The site on this winged helix-turn-helix domain-containing protein from Actinomycetes poses a problem of mixed chemistry. Aliphatic and aromatic side chains lie among acidic and basic ones, across both helices and loops, so a nanobody must cover nonpolar surface without stranding charges. All structures and outcomes here are computed rather than measured, and every statement about binding is a prediction from a modeled interface.

Target sequence: MLPENDDDDVGPHPDIRPGAPTPLYEQVADLIEARVRAGELKVESRLPAERDLRDYYGVAYVTIRRAMEILRERGTVQTVHGRGTFVVRMPRSK

Starting nanobody: QVQLQESGGGLVQPGGSLRLSCAASGRTSRIDEVSWFRQAPGKEREFVATAIWGIDWTFYADSVQGRFTVSRDNAKNTVYLQMNSLKPEDTAVYYCAISQRLSSGRYERYWGQGTQVTVSS

In silico complex, binder last:
């Protein structure tokens, strides 16, 4: 991405559905949990920093922050002060 | 606009190695992400590996961890799946999916047609 981006039509990552009824922050949380359930993202592994997740998914920073809150509430991740956010439990099947 | 060509599949004996390639052509920029999937006959498509180079986030399915490695060659717009210590259970059609950010700012994902890998005595 260039510093002088003239195109306002920046789309999110292809796995994000902005027109779907599910809120974006819930979509991000569900995508991360799907990776855990699929064995892609292992228990005890560390997630990328929130700003990196923002840039990867192409959503607002507050959306990522809200997604992390949801994941913590669900018990899927835990934030360890000074060390980052870690997957701590296999999420339940939906 | 962007075309993917997968190659490198074939028949190999257990314990052997193959390197799959997924080459992007057409109007391309750097490849930011690759995902590899596979599908055996009569089974659902399963995850194999993903690399997201911009944020150093790479992960593998448990069944291939330590045996498969994802890499890229930006000069060739090509990503690779190196498969070592192959087992009969690795037999499947392997698919790549790449993601690129277009000049418009849109994020596009492209899928290959698949390449057959058969591991048999």
């Amino acid at each position: 991405m260039l510093p002088e981006n003239d195109d306002d039509d920046v789309g999110p990552h292809p796995d994000i559905r902005p027109g779907a009824p599910t809120p974006l922050y819930e979509q991000v949380a569900d995508l991360i949990e799907a990776r855990v359930r699929a064995g892609e993202l292992k228990v005890e592994s560390r997630l990328p920093a929130e700003r990196d997740l923002r840039d990867y998914y192409g959503v607002a920073y507050v959306t990522i922050r809200r997604a992390m809150e949801i994941l913590r509430e669900r018990g899927t991740v835990q934030t360890v002060h000074g060390r980052g956010t870690f997957v701590v439990r296999m999420p339940r099947s939906k | 606009q962007v075309q993917l060509q997968e190659s490198g599949g074939g028949l190999v004996q257990p314990g052997g190695s193959l390197r799959l390639s997924c080459a992007a052509s057409g109007r391309t920029s750097r490849i930011d992400e690759v995902s590899w999937f596979r599908q055996a006959p009569g089974k659902e498509r399963e995850f194999v590996a993903t690399a997201i180079w911009g944020i150093d986030w790479t992960f593998y399915a448990d069944s291939v961890q330590g045996r498969f490695t994802v890499s890229r060659d930006n000069a060739k717009n090509t990503v690779y799946l190196q498969m070592n210590s192959l087992k009969p259970e690795d037999t499947a059609v392997y698919y790549c999916a790449i993601s690129q950010r277009l000049s418009s700012g849109r994020y596009e994902r492209y899928w290959g047609q698949g390449t057959q890998v058969t591991v048999s005595s």

Numbering is sequential along each chain, rather than following an antibody scheme. Mutations always refer to the binder, and the starting nanobody is the first lead.

## Mutant 1: positions 59 and 104

With p.Phe59His and p.Ser104Tyr, predicted association is disfavored relative to the current lead. In CDR2, Phe59 rests against target Arg35 and Glu40, while CDR3 Ser104 grazes target Asp9. The mutant cannot be placed reliably, and neither mutation can be blamed alone.

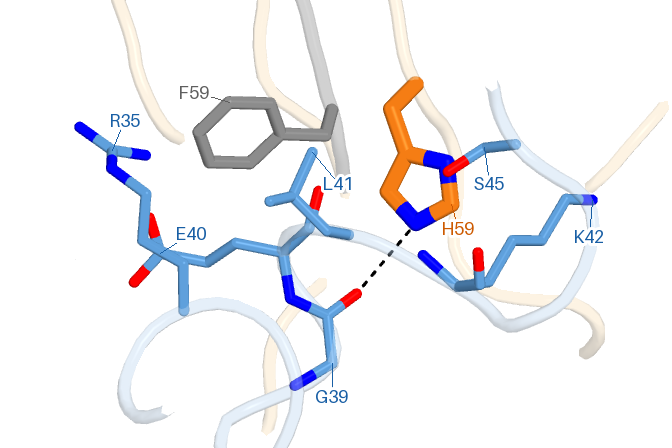
Position of p.Phe59His near target Arg35, Glu40 and Leu41, with the old side chain gray, the new orange and target residues blue. Each close-up shows one of several predicted models, with close polar atoms joined by dashes; some don't hold up in repeat predictions, and the text doesn't count them.

## Mutant 2: position 55

The mutation p.Ile55Phe appears to impair predicted binding. CDR2 Ile55 fits against target Pro48, Asp52 and Tyr56. With phenylalanine the binding geometry is uncertain, suggesting that a rigid ring suits this spot less well than a branched aliphatic chain.

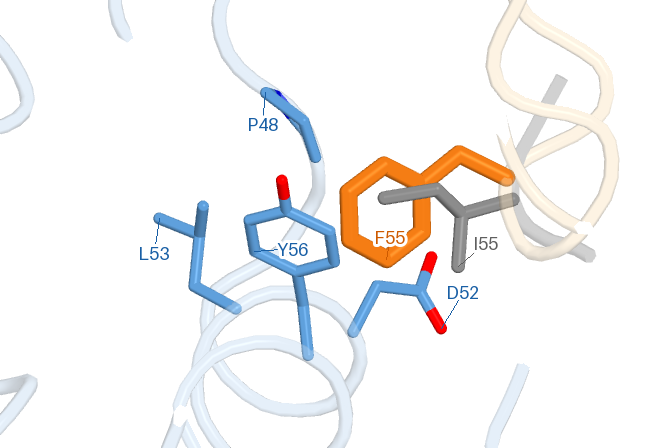
The p.Ile55Phe site with target Pro48, Asp52 and Tyr56.

## Mutant 3: positions 57 and 105

In models, the p.Trp57Tyr, p.Gly105Lys mutant binds less favorably than the current lead and has no dependable orientation. CDR2 Trp57 covers target Leu41, Pro48, Leu53 and Tyr56, a hydrophobic patch that tyrosine may fill less completely. Lysine could also crowd CDR3, where Gly105 skims target residues 9 to 11.

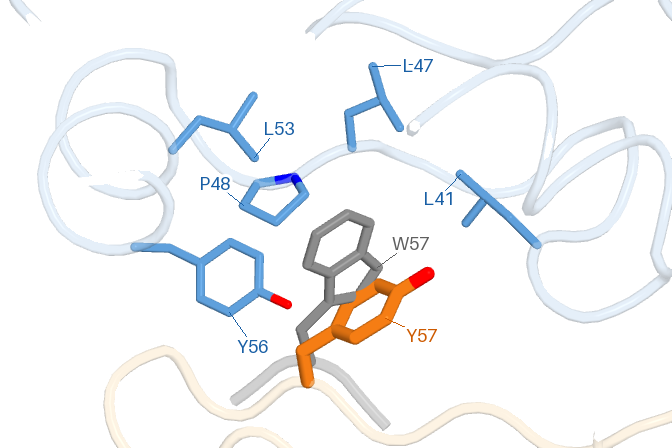
The p.Trp57Tyr mutation, laid onto the earlier pose, with target Leu41, Pro48, Leu53 and Tyr56.

## Mutant 4: positions 101 and 105

The pair p.Arg101Trp and p.Gly105Ala is predicted to reduce affinity. Both original CDR3 residues only brush the target loop around Val10 and Gly11. These faint contacts do not explain the loss, and the mutant's placement is unresolved.

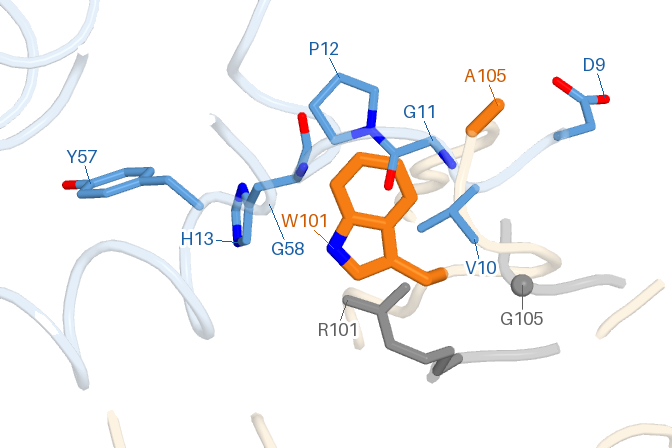
The p.Arg101Trp and p.Gly105Ala mutations, laid onto the earlier pose, with target Asp9 to His13.

## Mutant 5: positions 31, 56 and 103

Together, p.Ile31Thr, p.Asp56Ala and p.Ser103Pro give a large predicted improvement and become the current lead. These positions, one in each CDR, previously had no stable contact. Now Thr31 lightly meets target Asp55 and Tyr56, Ala56 target Pro48, and Pro103 target residues 9 to 11.

The pose shifts: binder Arg30 forms salt bridges with target Asp52 and Asp55, and binder Trp57 reaches target Leu47, although binder Asp62 loses its salt bridge to target Lys42. The benefit probably comes from this repositioning, but no single mutation can be credited.

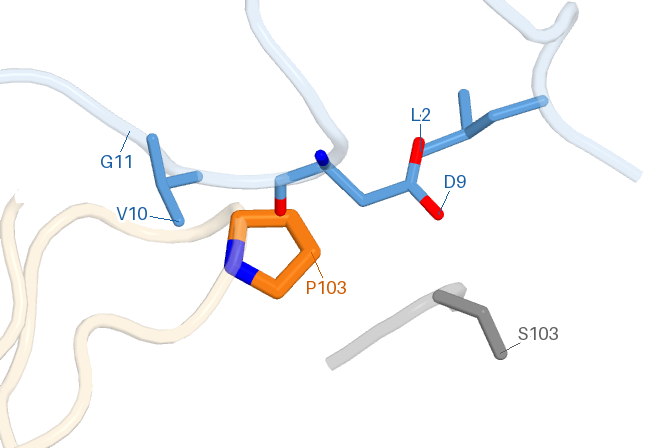
The p.Ser103Pro site with target Asp9, Val10 and Gly11, the old binder laid onto the new pose.

## Mutant 6: positions 30 and 58

For the binder carrying p.Arg30Lys and p.Thr58Ser, predicted association is strongly disfavored. In CDR1, Lys30 keeps the salt bridge to target Asp55 but not to Asp52, and binder Trp57 loses target Leu47. CDR2 Ser58 grazes target Glu40 just as threonine does. Arginine's broad guanidinium group plausibly spans the aspartates better than lysine's amine.

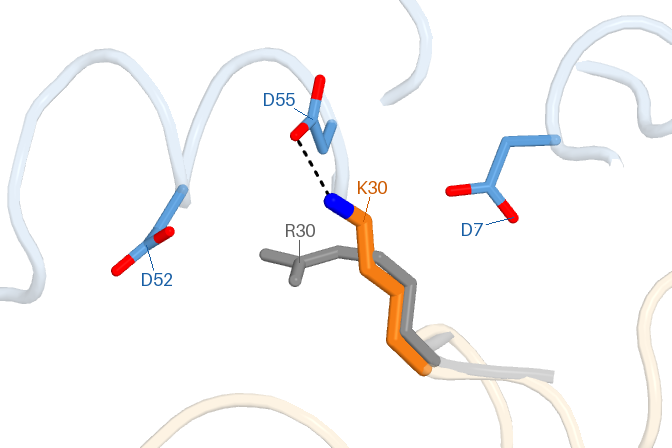
The p.Arg30Lys site with target Asp52 and Asp55.

## Mutant 7: positions 28 and 34

The mutations p.Thr28Leu and p.Val34Met appear to improve predicted binding, and both are carried forward. Neither CDR1 position holds a lasting target contact before or after, although binder Arg101 gains one with target Pro12. The effect may be indirect, through loop shape; the contacts do not settle it.

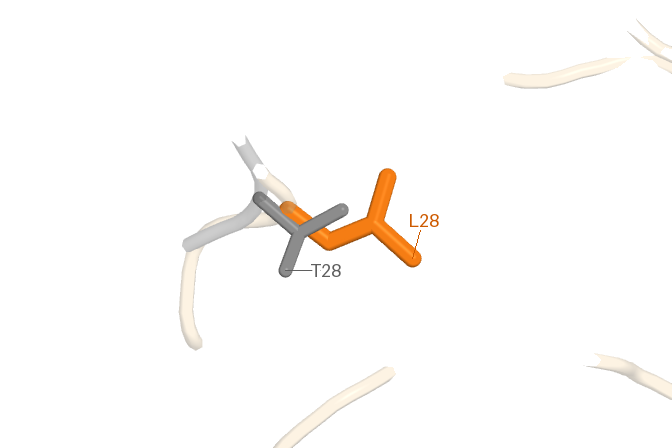
The p.Thr28Leu site, with no target residue close enough to draw.

## Mutant 8: position 59

In models, the p.Phe59Trp mutant binds more favorably than the current lead and replaces it. Phe59 lies against target Arg35 and Leu41, and the larger indole also covers Glu40, presumably burying more surface.

Elsewhere, binder Thr31 settles against target Asp55 and Tyr56, and binder Glu33 gains a hydrogen bond to target His13. Binder Ile55 loses target Tyr56, and binder Leu102 loses its backbone hydrogen bond with target Gly11.

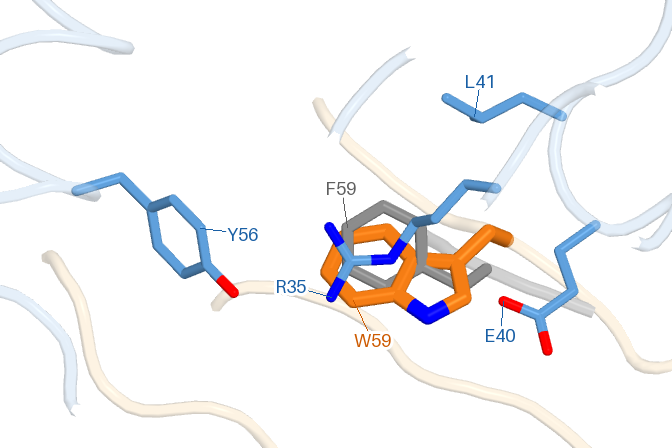
The p.Phe59Trp site with target Arg35, Glu40 and Leu41.

## Mutant 9: position 56

The mutation p.Ala56Tyr is predicted to be affinity-neutral and is not retained. Either side chain at this CDR2 position makes only glancing contact with target Pro48, so the added ring seems to find little to bury.

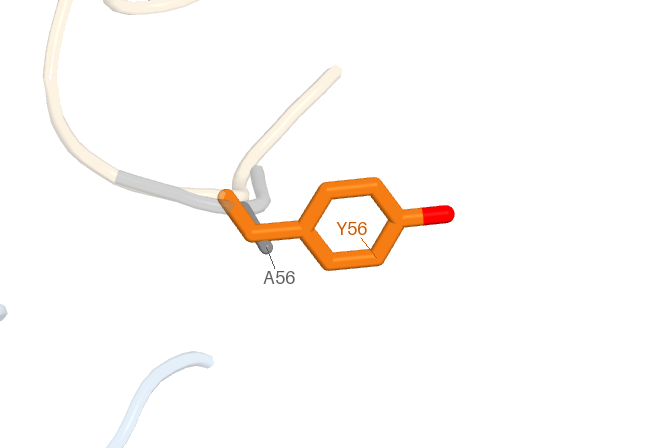
The p.Ala56Tyr site, with no target residue close enough to draw.

## Mutant 10: positions 29, 52 and 105

Combining p.Ser29Lys, p.Ile52Asn and p.Gly105Asn gives a large predicted impairment. CDR1 Lys29 newly brushes target Asp6 and Val10, while Asn105 loses glycine's light contact with Val10 and Gly11. CDR2 Asn52 still meets target Tyr56, though a polar amide may suit that ring less than isoleucine does.

Neighboring contacts reshuffle. Binder Ile55 and Trp59 gain target Tyr56, and binder Trp57 gains Arg35, but binder Thr31, Phe47 and Ile55 lose target Tyr56, Glu40 and Pro48, respectively.

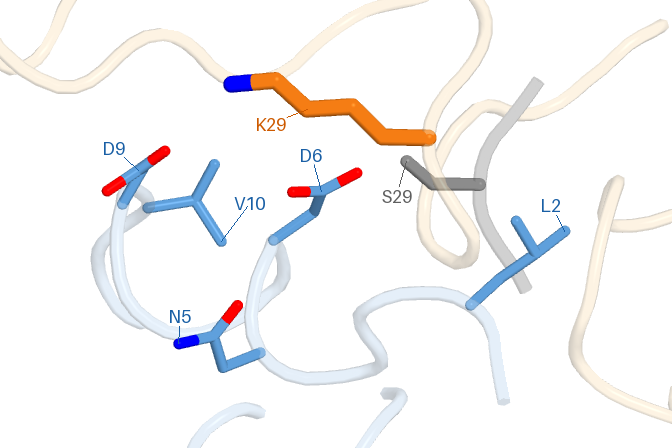
The p.Ser29Lys site with target Asp6, Asp9 and Val10.

## Mutant 11: positions 30 and 52

With p.Arg30His and p.Ile52Met, predicted association is strongly disfavored, and no trustworthy complex emerges. Histidine, shorter and mostly uncharged, is unlikely to reproduce arginine's pairing with target Asp52 and Asp55. Methionine may also disturb the fit of Ile52 against target Tyr56.

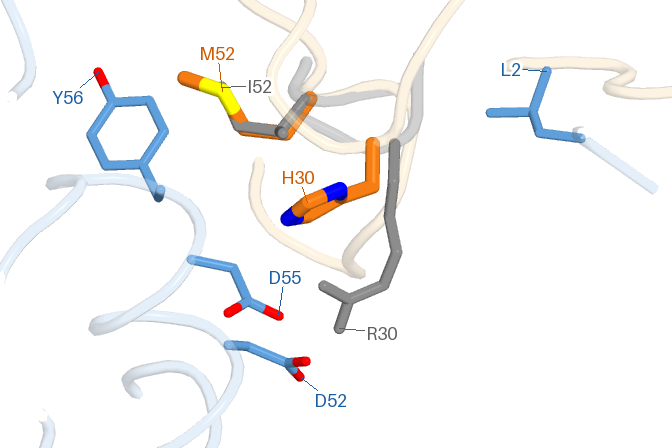
The p.Arg30His and p.Ile52Met mutations, laid onto the earlier pose, with target Asp52, Asp55 and Tyr56.

## Mutant 12: positions 33 and 101

The mutations p.Glu33Lys and p.Arg101Tyr appear to impair predicted binding severely, leaving the pose undetermined. CDR1 Glu33 hydrogen-bonds to target His13 and Tyr56, and lysine cannot replace it as an acceptor. Arg101, which lies against target Val10, is lost too, so the cause remains ambiguous.

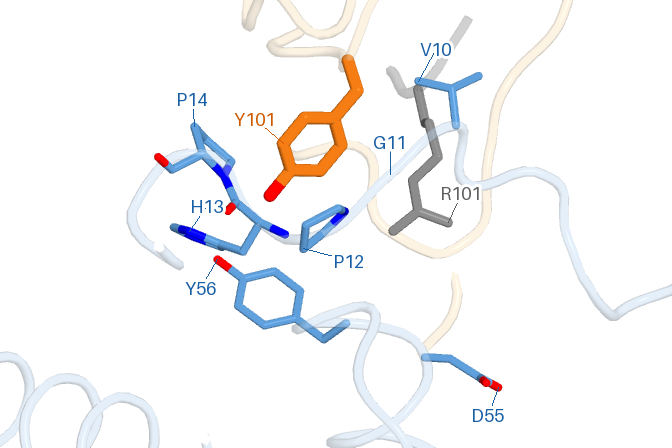
The p.Arg101Tyr site with target Val10, Gly11 and His13.

## Mutant 13: positions 27, 101 and 107

In models, the p.Arg27Asn, p.Arg101Leu, p.Tyr107Ile mutant binds far less favorably, without a reliable placement. CDR1 Arg27 has no stable contact, whereas in CDR3 Arg101 meets target Val10 and Tyr107 meets target Pro14. Losing an aromatic ring against proline could matter, as could removing positive charge near an acidic target.

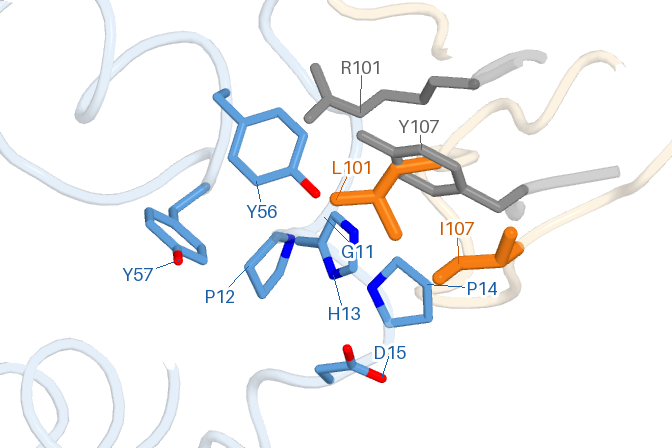
The p.Arg101Leu and p.Tyr107Ile mutations, laid onto the earlier pose, with target Gly11 to Pro14.

## Mutant 14: positions 29 and 101

The pair p.Ser29Asp and p.Arg101Ser is predicted to reduce affinity sharply, again with uncertain geometry. Ser29 has no persistent contact, but aspartate there could be repelled by the target's acidic N-terminal stretch. Serine at 101 may also be too short to reach target Val10.

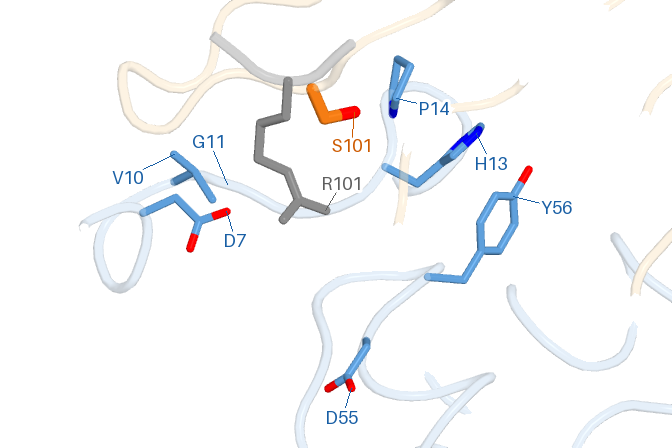
The p.Arg101Ser mutation, laid onto the earlier pose, with target Asp7, Val10 and Gly11.

## Mutant 15: positions 55 and 105

Together, p.Ile55Asn and p.Gly105Trp give a large predicted impairment, in a different pose. Asn55 gives up isoleucine's contacts with target Pro48 and Asp52 and merely grazes Pro14. Trp105 leaves the Val10 loop for target Ile32, Arg35, Leu41, Leu47, Pro48, Leu53, Tyr56 and Tyr57, hydrogen-bonding to the last. It thus takes the patch that binder Trp57 fills in the current lead, and this extensive burial apparently cannot repay the lost arrangement.

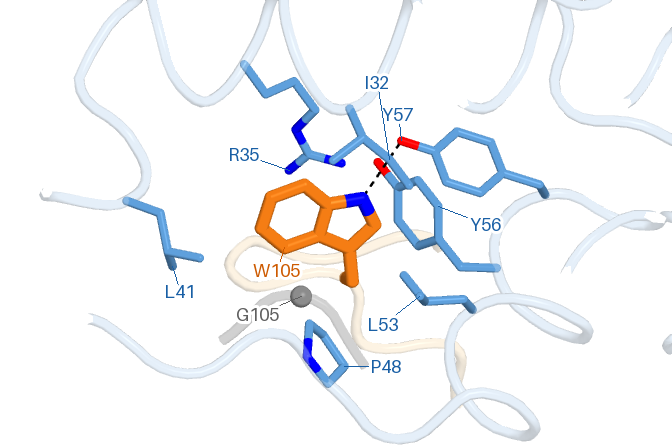
The p.Gly105Trp site with target Leu41, Leu53, Tyr56 and Tyr57, the old binder laid onto the new pose.

## Mutant 16: positions 59, 99 and 107

For the binder carrying p.Trp59Phe, p.Ser99Ile and p.Tyr107Phe, predicted association is strongly disfavored. Phe59 keeps target Arg35 and Glu40 but loses Leu41, while binder Ile55 regains target Tyr56. In CDR3, position 99 stays out of steady contact and Phe107 retains target Pro14. The result agrees with the earlier preference for tryptophan at 59, though the other mutations may contribute.

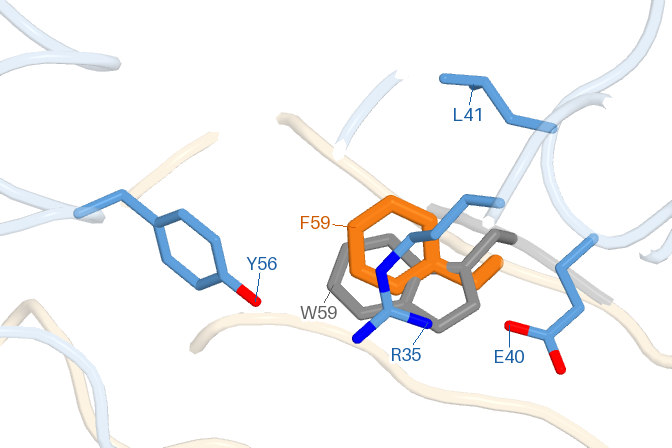
The p.Trp59Phe site with target Arg35, Glu40 and Leu41.

## What the predictions favor

The best design is mutant 8, carrying p.Thr28Leu, p.Ile31Thr, p.Val34Met, p.Asp56Ala, p.Phe59Trp and p.Ser103Pro. Its interface is confidently modeled, and its predicted binding is far better than the starting nanobody's.

Final nanobody: QVQLQESGGGLVQPGGSLRLSCAASGRLSRTDEMSWFRQAPGKEREFVATAIWGIAWTWYADSVQGRFTVSRDNAKNTVYLQMNSLKPEDTAVYYCAISQRLPSGRYERYWGQGTQVTVSS

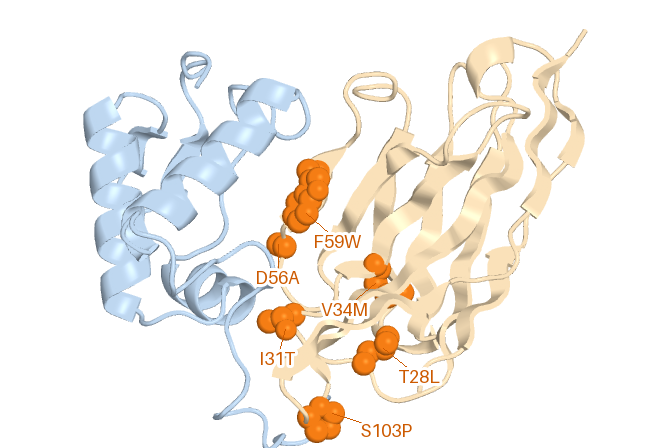
The final complex, target pale blue and binder pale orange, with side chains that differ from the start as orange spheres.

The predictions favor a hydrophobic CDR2 core: Trp57 over target Leu41, Leu47, Pro48, Leu53, Tyr56 and Tyr57, Trp59 against target Arg35, Glu40 and Leu41, and isoleucines at 52 and 55. In CDR1, they favor arginine at 30 for target Asp52 and Asp55, a compact Thr31, and an acceptor at 33 for target His13 and Tyr56. Binder Arg101 and Tyr107 cover target Val10 and Pro14. Framework Phe47, Tyr60, Asp62 and Gln65 hold the target's Gly39 to Lys42 loop, with the Asp62 salt bridge to Lys42 present again.

The changes to avoid are phenylalanine at 55, smaller rings at 57 or 59, polar replacements for the CDR2 isoleucines, loss of Arg30, Glu33 or Arg101, and enlargement of Gly105. Most of these cautions rest on combined mutations; only the preferences for isoleucine over phenylalanine at 55 and tryptophan over phenylalanine at 59 rest on isolated ones.